Substitutions in a helical minibinder against UPF0125 protein A9E74_00569

The starting design was a 74-residue helical minibinder, modelled against the UPF0125 protein A9E74_00569 from Pseudomonadota. All structures and outcomes here were computed, and none was tested by experiment.

Target sequence: MEPVNAKLITVEIAYALPDEQVILSLEVPDNTTVEQAVKRSGILERYPQINIEKDKVGIFGKICKMDATLSHKDRIEIYRPLIADPKESRRQKAEMEKKNKTAEAAND

Starting binder: SKEREEAERIIEAGAKELVKKNPDMSALAVLNVFYNDYPKLAERFPDDVGRIFKKYFSSGEVDEAMEGIEELLN

Predicted starting complex, target first:
Amino acid sequence: MEPVNAKLITVEIAYALPDEQVILSLEVPDNTTVEQAVKRSGILERYPQINIEKDKVGIFGKICKMDATLSHKDRIEIYRPLIADPKESRRQKAEMEKKNKTAEAAND
Amino acid sequence: SKEREEAERIIEAGAKELVKKNPDMSALAVLNVFYNDYPKLAERFPDDVGRIFKKYFSSGEVDEAMEGIEELLN
Repeated sequence: MEPVNAKLITVEIAYALPDEQVILSLEVPDNTTVEQAVKRSGILERYPQINIEKDKVGIFGKICKMDATLSHKDRIEIYRPLIADPKESRRQKAEMEKKNKTAEAAND
Repeated sequence: SKEREEAERIIEAGAKELVKKNPDMSALAVLNVFYNDYPKLAERFPDDVGRIFKKYFSSGEVDEAMEGIEELLN
């Protein structure tokens, strides 16, 4: 017989997209980490673009580590990586500055 | 300025749509989507983004979420 008396908590996993919101609910043992809950939820199979090794997560809108422990009724949020790379951000700012310099006729 | 006024209008329309489509999500979750959809606007006018999102979330929640956005950018 398998022991079935693990203490269980209910948690939610949320993933916001431009055109839809996904919230999954599941019961997990009370020693389950954020990473384990995300993997058990099925959300990684539904959204293969989620990279659990690189993407950030949070609980109630505060970023946390993947090994963070969970409490009953916690909501995990999975965040998409931001497109604004520091190098890309610098290039975008430099392009904007070129337009301003041309309009002002101030430099090279 | 005209550029800031146009940006504010676009940011407000985008924020309204995203909040409507993502009810019950935290400010950070909605801002995460917004920064992915409007990266140039968000990077250029972060104060306007913060001010506009405070129409939909408490000021404290938005301030905390903007700190989270900085972590996502780093």

The loop after the binder's first helix lay along the target's strands. There, binder Met25 sat among target Ala14, Ala16, Gln21 and Ile23, while binder Asp24 and Ser26 hydrogen-bonded to target Arg75 and Glu77, respectively. The binder's second and fifth helices covered target Ile63 and the loop from Tyr79 to Ala84. Salt bridges joined binder Lys21 to target Asp19 and binder Glu64 to target Lys62.

Each round was built on the template, meaning the best design up to that point, and compared with it.

Round 1. N22Q was predicted to boost binding. In the binder's loop, Asn22 had only grazed the target. Gln22 rested against target Ala16 and hydrogen-bonded to Gln21 and the backbone of Leu17 and Glu20. The extra methylene probably brought the amide within reach of these partners. This became the template.

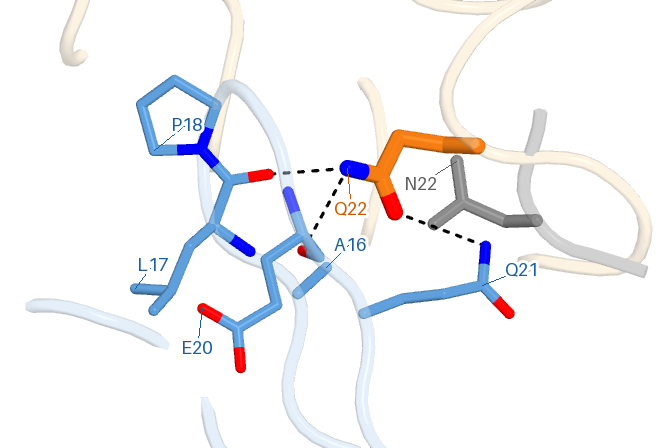
N22Q beside target Ala16, Leu17, Glu20 and Gln21, with the old side chain in gray, the new one in orange and the target's residues in blue. The close-ups each come from a single predicted structure, whose polar contacts are dashed; the text follows the consensus of the predictions, so the two can differ.

Round 2. K21N/N32W/F45S gave a large predicted loss. Binder Asn21 traded the salt bridge with target Asp19 for a hydrogen bond to the Pro18 backbone, and position 45 stayed off the interface. In the second helix, Trp32 kept Asn32's bond to the target's Arg80 backbone but now touched Leu82, which lost contact with binder Tyr35, Ile69 and Leu72. The bulky ring may have displaced them, though its effect was not isolated.

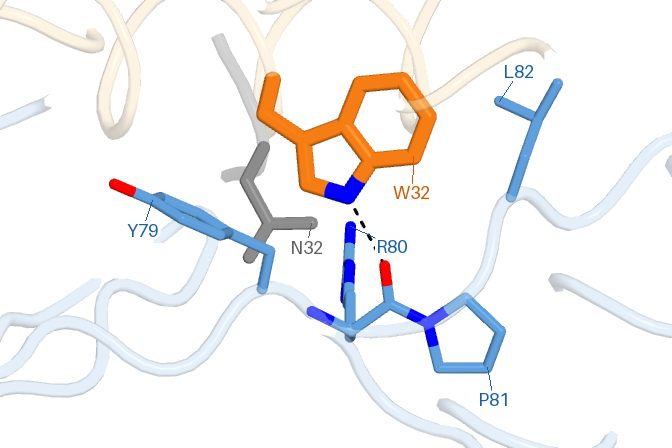
N32W with target Tyr79, Arg80, Pro81 and Leu82.

Round 3. S26F on its own was predicted to diminish binding sharply, and the complex could not be modelled reliably. Binder Ser26 had bonded to target Glu77 through both backbone and side chain. Phenylalanine has no hydroxyl to offer a carboxylate and was probably too large for the space.

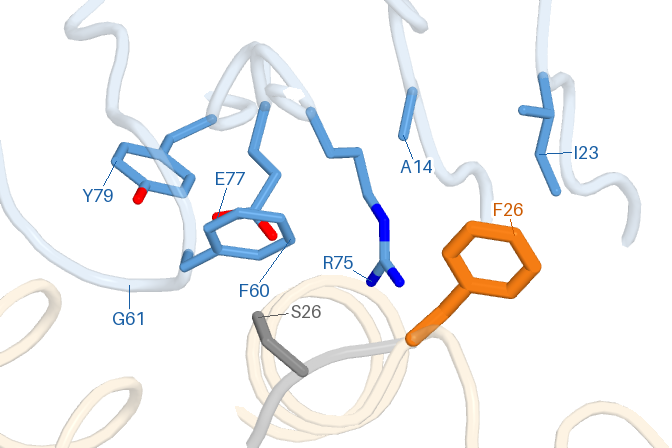
S26F among target residues including Gly61, Arg75, Glu77 and Tyr79.

Round 4. K21F left predicted binding about the same, so the template stood. At the end of the binder's first helix, the salt bridge to target Asp19 gave way to ring contacts with Ala16 and Gln21. Binder Gln22 lost its bonds to the target backbone, while binder Asp24 and Met25 gained contact with target Ile23. These changes may have roughly cancelled.

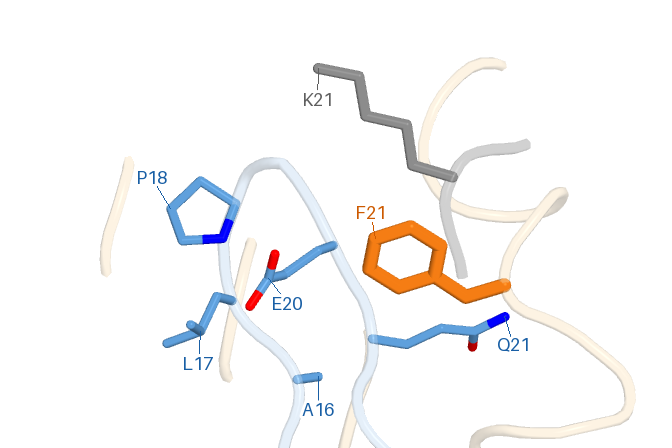
K21F near target Ala16, Pro18 and Gln21, with the old binder overlaid on the new pose.

Round 5. A large predicted loss followed L28W/N32I/P46V, with no trustworthy placement of the binder. Its Leu28 had fitted against target Gly61, Ile63 and Tyr79, Asn32 had bonded to the target's Arg80 backbone, and Pro46 had made no lasting contact. Tryptophan may have overfilled the first site, and isoleucine's side chain cannot hydrogen-bond, but their effects could not be separated.

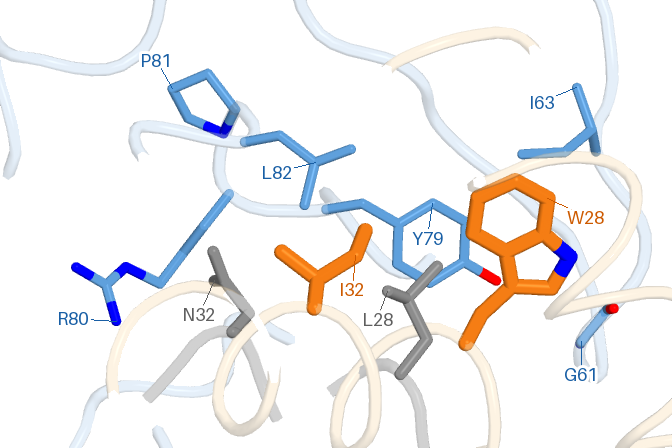
L28W and N32I with target Gly61, Ile63, Tyr79 and Arg80.

Round 6. L28M/N32F/N36P was also predicted to diminish binding greatly, leaving the pose uncertain. All three positions lay in the binder's second helix, facing target Ile63, Tyr79 or Arg80. Phenylalanine removed Asn32's amide, and proline, which lacks a backbone NH, could have distorted the helix.

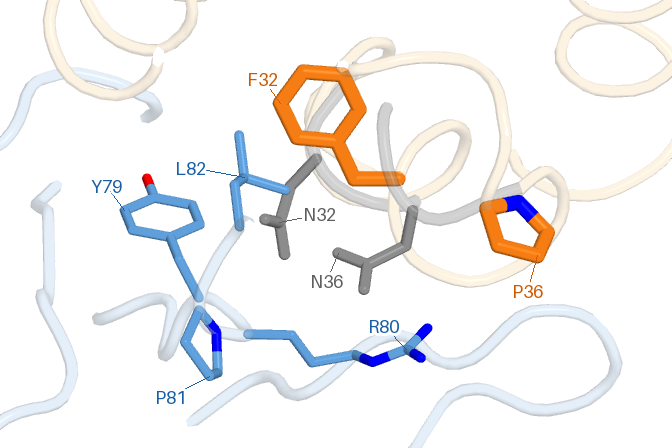
N32F and N36P by target Tyr79, Arg80, Pro81 and Leu82, with the variant overlaid on the earlier design's pose.

Round 7. Q22L/D24Q produced a predicted gain. Binder Leu22 gave up glutamine's hydrogen bonds and lay against target Ala16, Glu20 and Gln21. Binder Gln24 kept its backbone bond to target Arg75, added bonds to Gln21 and reached Ile23. Binder Leu18 and Met25 also picked up contacts with target Pro18 and Ile23, respectively. The loop seemed better seated, though neither substitution could take the credit alone. Both passed into the new template.

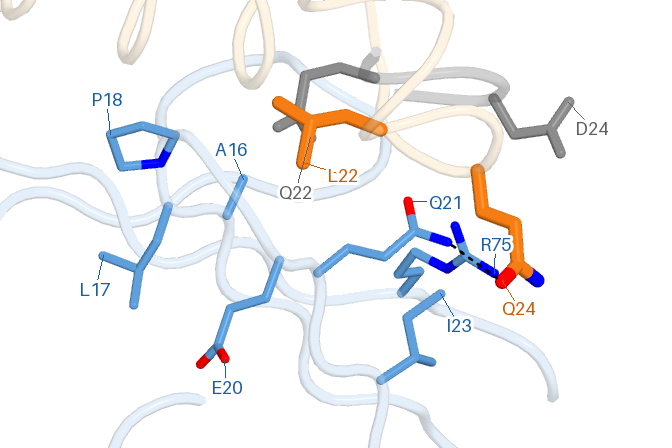
Q22L and D24Q against target Ala16, Glu20, Gln21, Ile23 and Arg75.

Round 8. L18A was predicted to diminish binding. From the binder's first helix, Leu18 had touched target Pro18, which alanine was too short to reach. Binder Leu22 also lost target Glu20, and binder Glu43 lost a bond to the target's Asp85 backbone. The small hydrophobic contact may have helped steady the whole pose.

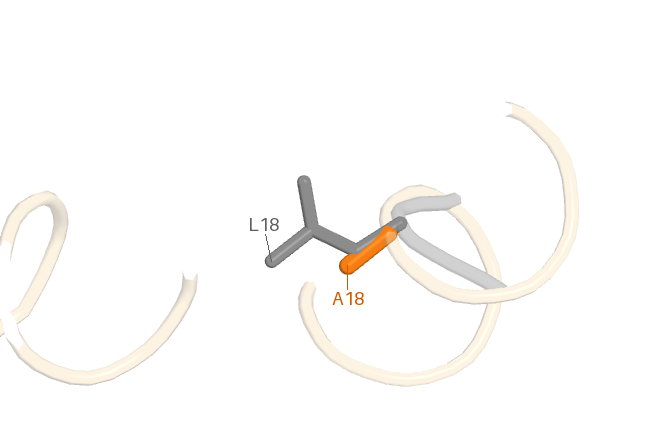
L18A, with the old binder overlaid on the new pose and no target residue near enough to be drawn.

Round 9. With D37P/E71M came a large predicted loss. Binder Met71 touched target Ile63 much as glutamate had. Binder Pro37 lost aspartate's contact with target Pro18, and neighbouring Asn36 came away from target Arg80. A proline disturbing the second helix was a plausible cause, although it was not tested alone.

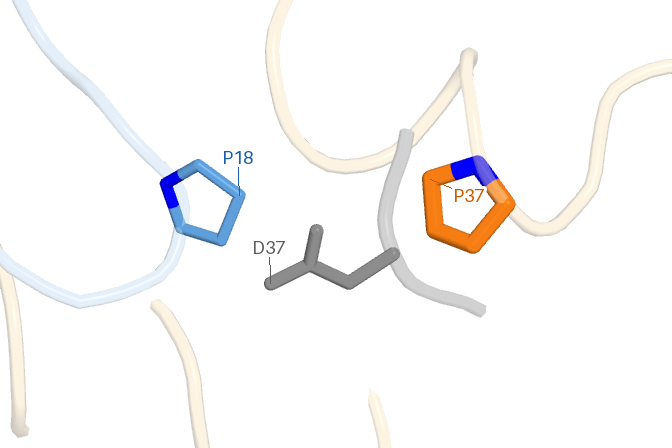
D37P near target Pro18.

Round 10. N36K/D37E/E43Q was predicted to boost binding. Binder Lys36 kept asparagine's contacts with target Arg80 and the Pro81 backbone and added Leu82, while Glu37 stayed against target Pro18. In the third helix, Gln43 retained the bond to the target's Asp85 backbone, added bonds to Ile83 and Gln92, and touched Glu88. A neutral amide may suit these acidic surroundings better than glutamate, but the gain belonged to the set. All three were carried forward in the template.

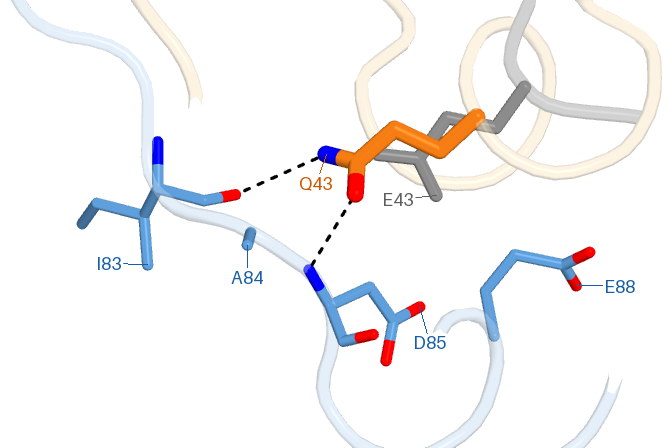
E43Q with target Ile83, Ala84, Asp85 and Glu88.

Round 11. For L18F/K21F/E37L the predicted loss was large, and no dependable pose emerged. Binder Leu18 and Glu37 had both met target Pro18, and Lys21 had paired with target Asp19. K21F had been neutral on an earlier template, so suspicion fell on the other substitutions, or on gathering so much hydrophobic bulk around one loop.

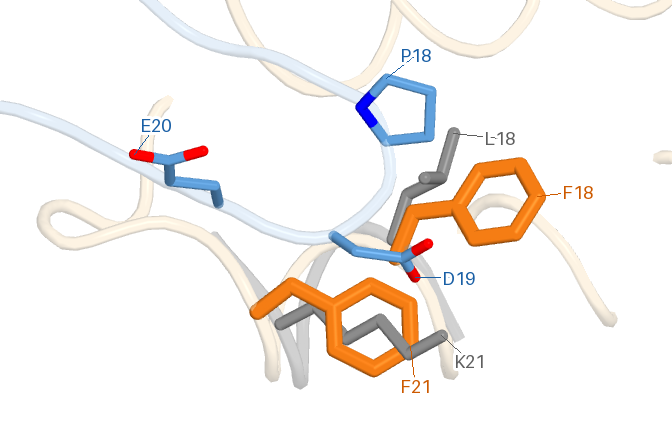
K21F and L18F by target Pro18, Asp19 and Glu20, with the variant overlaid on the earlier design's pose.

Round 12. E71A made little difference to predicted binding and was not kept. Glu71, in the binder's fifth helix, had leaned on target Ile63, which alanine only brushed. The salt bridge from binder Glu64 to target Lys62 and the bond from binder Gln43 to target Gln92 also disappeared, suggesting that none of these was essential.

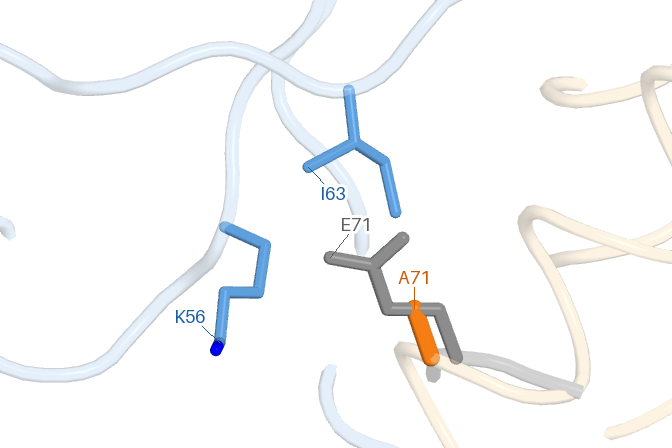
E71A near target Lys56 and Ile63.

Round 13. L22H/Q43V/E71A brought a predicted loss. Binder His22 kept leucine's contacts and added bonds to the target backbone at Leu17 and Glu20, though binder Leu18 left target Pro18. Val43, short and nonpolar, lost all of glutamine's contacts, and Ala71 again only brushed target Ile63. As E71A alone had been neutral, the other two were the likelier causes, particularly Q43V.

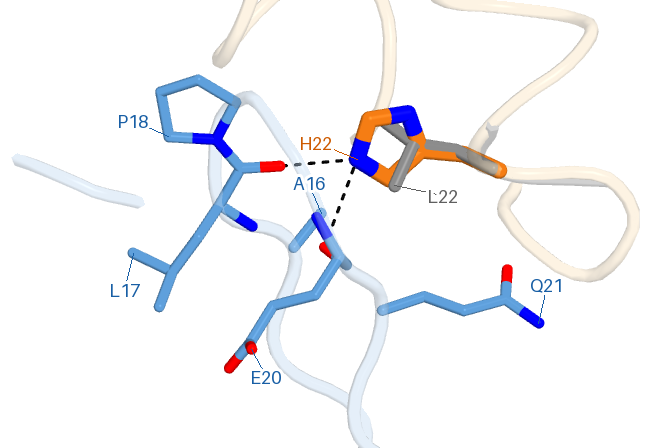
L22H with target Ala16, Leu17, Glu20 and Gln21, the old binder overlaid on the new pose.

Round 14. Binding was predicted to diminish with L22V/P23M/L73M. The shorter Val22 in the binder's loop no longer reached target Ala16, Met23 scarcely met target Gln21 where proline had rested, and Met25 lost target Ile23. In the fifth helix, Met73 preserved leucine's contacts with target Leu82 and Ala84. This pointed to a looser loop without proving it.

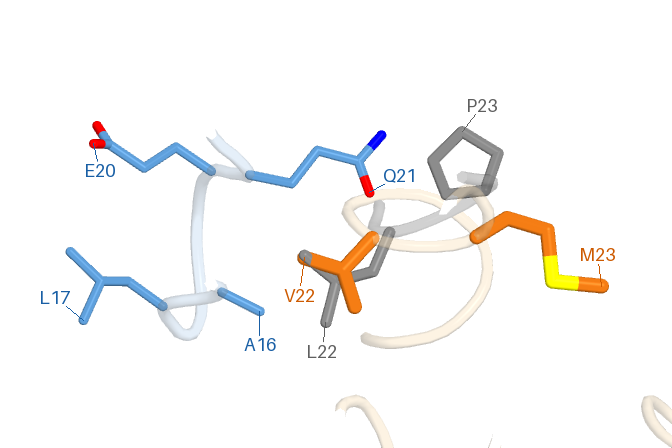
L22V and P23M beside target Ala16, Leu17, Glu20 and Gln21.

Round 15. E37K was predicted to leave binding essentially unchanged, and the template stayed. Binder Lys37 dropped glutamate's contact with target Pro18 and found no regular partner. Neither that contact nor the negative charge appeared to matter much, which fitted the idea that proline had harmed the helix in round 9.

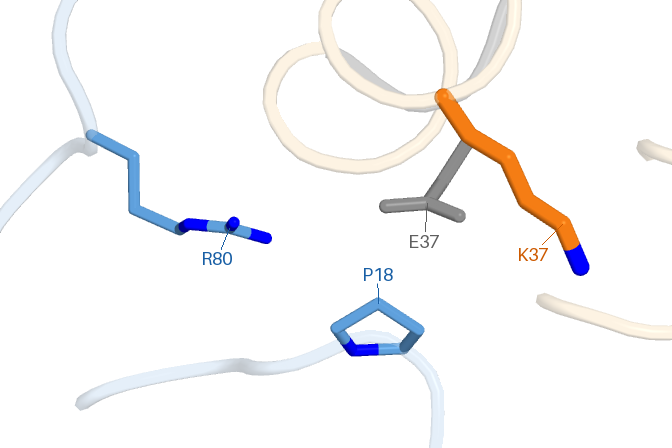
E37K near target Pro18 and Arg80.

Round 16. L18N/Q43F/L72D resulted in a large predicted loss. Binder Asn18 lost target Pro18, and Phe43 replaced glutamine's hydrogen bonds with glancing contacts. Binder Leu72 had bridged target Lys56, Ile63, Tyr79 and Leu82, whereas aspartate reached only Lys56 and Ile63. A charge in this largely hydrophobic patch was probably costly, but each substitution removed something.

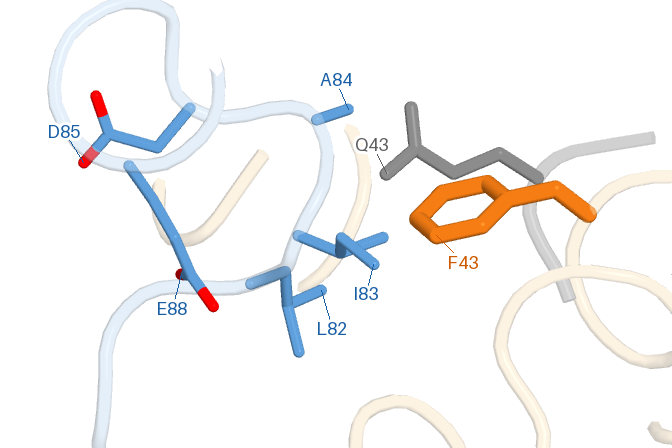
Q43F with target Leu82, Ile83, Ala84, Asp85 and Glu88.

Round 17. S26A/V33Q/Q43R was predicted to diminish binding severely, and the binder's position became unreliable. Alanine removed the Ser26 hydroxyl that had bonded to target Glu77. Glutamine put a polar group where binder Val33 had met target Ala16, Leu17 and Pro18, and arginine replaced the Gln43 amide along the target backbone. Any of them could have contributed.

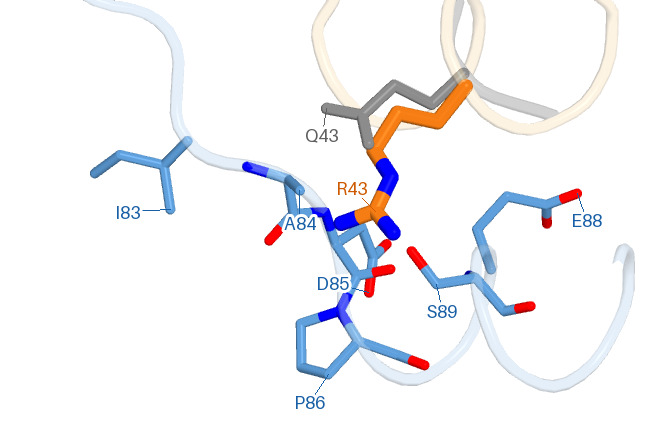
Q43R by target Ile83, Ala84, Asp85 and Glu88, with the variant overlaid on the earlier design's pose.

Round 18. The predicted loss from L22Q/N32L was large. Binder Gln22 gave up target Ala16 but bonded to the backbone of Leu17 and Pro18. Binder Leu32 lost asparagine's bond to the target's Arg80 backbone and touched Leu82, which came away from binder Tyr35 and Lys36. Since glutamine had served at position 22 earlier, N32L was the stronger suspect.

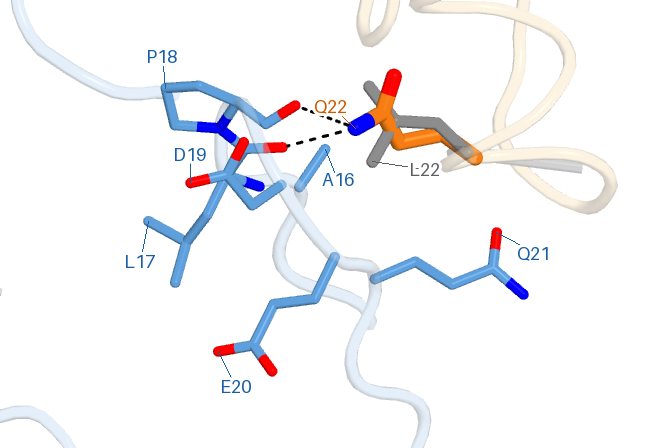
L22Q with target Leu17, Pro18 and Gln21, the old binder overlaid on the new pose.

Round 19. I69Y caused a large predicted loss. In the binder's fifth helix, tyrosine still touched target Leu82, as isoleucine had, so that contact did not explain the result. Binder Gln43, however, lost its hold on target Ala84, Asp85 and Gln92. The larger ring may have shifted the way this stretch of target lay across the binder.

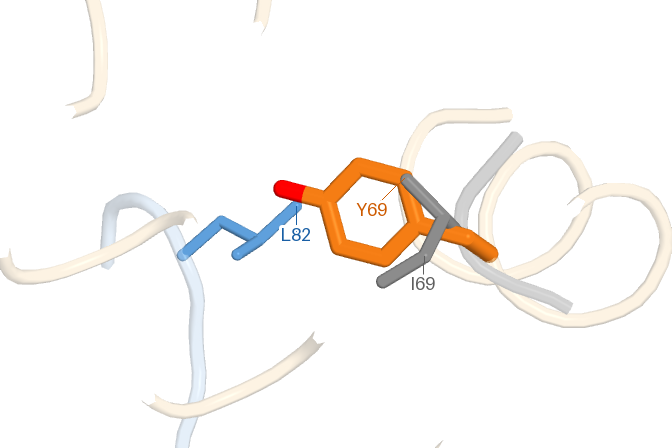
I69Y next to target Leu82, with the old binder overlaid on the new pose.

The best design overall came from round 10 and differed from the start by N22L/D24Q/N36K/D37E/E43Q. Its interface was modelled with confidence, and it was predicted to bind far better than the starting design.

Final binder: SKEREEAERIIEAGAKELVKKLPQMSALAVLNVFYKEYPKLAQRFPDDVGRIFKKYFSSGEVDEAMEGIEELLN

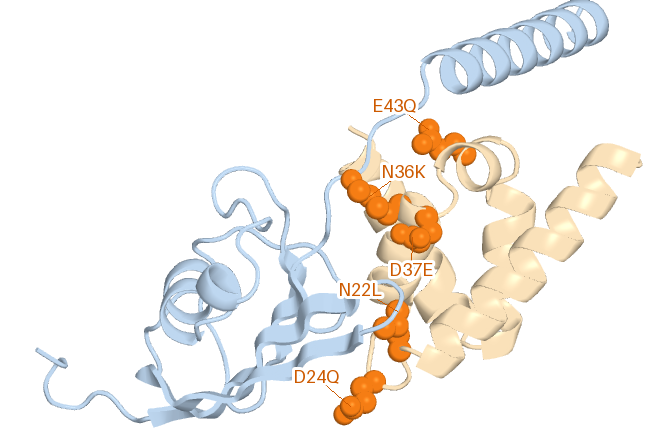
The whole final complex, with the target in pale blue, the binder in pale orange and the side chains that differ from the start as orange spheres.

Along the target's strands, the predictions favored a closely fitted binder loop: a small hydroxyl at position 26 for target Glu77, a side chain at 22 long enough to reach target Ala16, and glutamine at 24, which arrived together with Leu22. Binder Met25 contacted the same region but was never varied. Leucine at 18 was preferred to alanine beside target Pro18.

Around target Ile63, Tyr79 and Leu82, the predictions favored aliphatic side chains at binder positions 28, 69 and 72, with asparagine at 32 and lysine at 36 bonding to the target backbone. Further along, binder Gln43 suited the target's backbone from Ile83 to Asp85. Apart from position 69, that evidence came from combined substitutions. Binder positions 21, 37 and 71 each tolerated a substitution, and the starting salt bridges looked dispensable. The clearest things to avoid were aromatic bulk at binder positions 26 and 69, followed by hydrophobic replacements for Asn32, proline in the second helix and an acidic side chain at 72.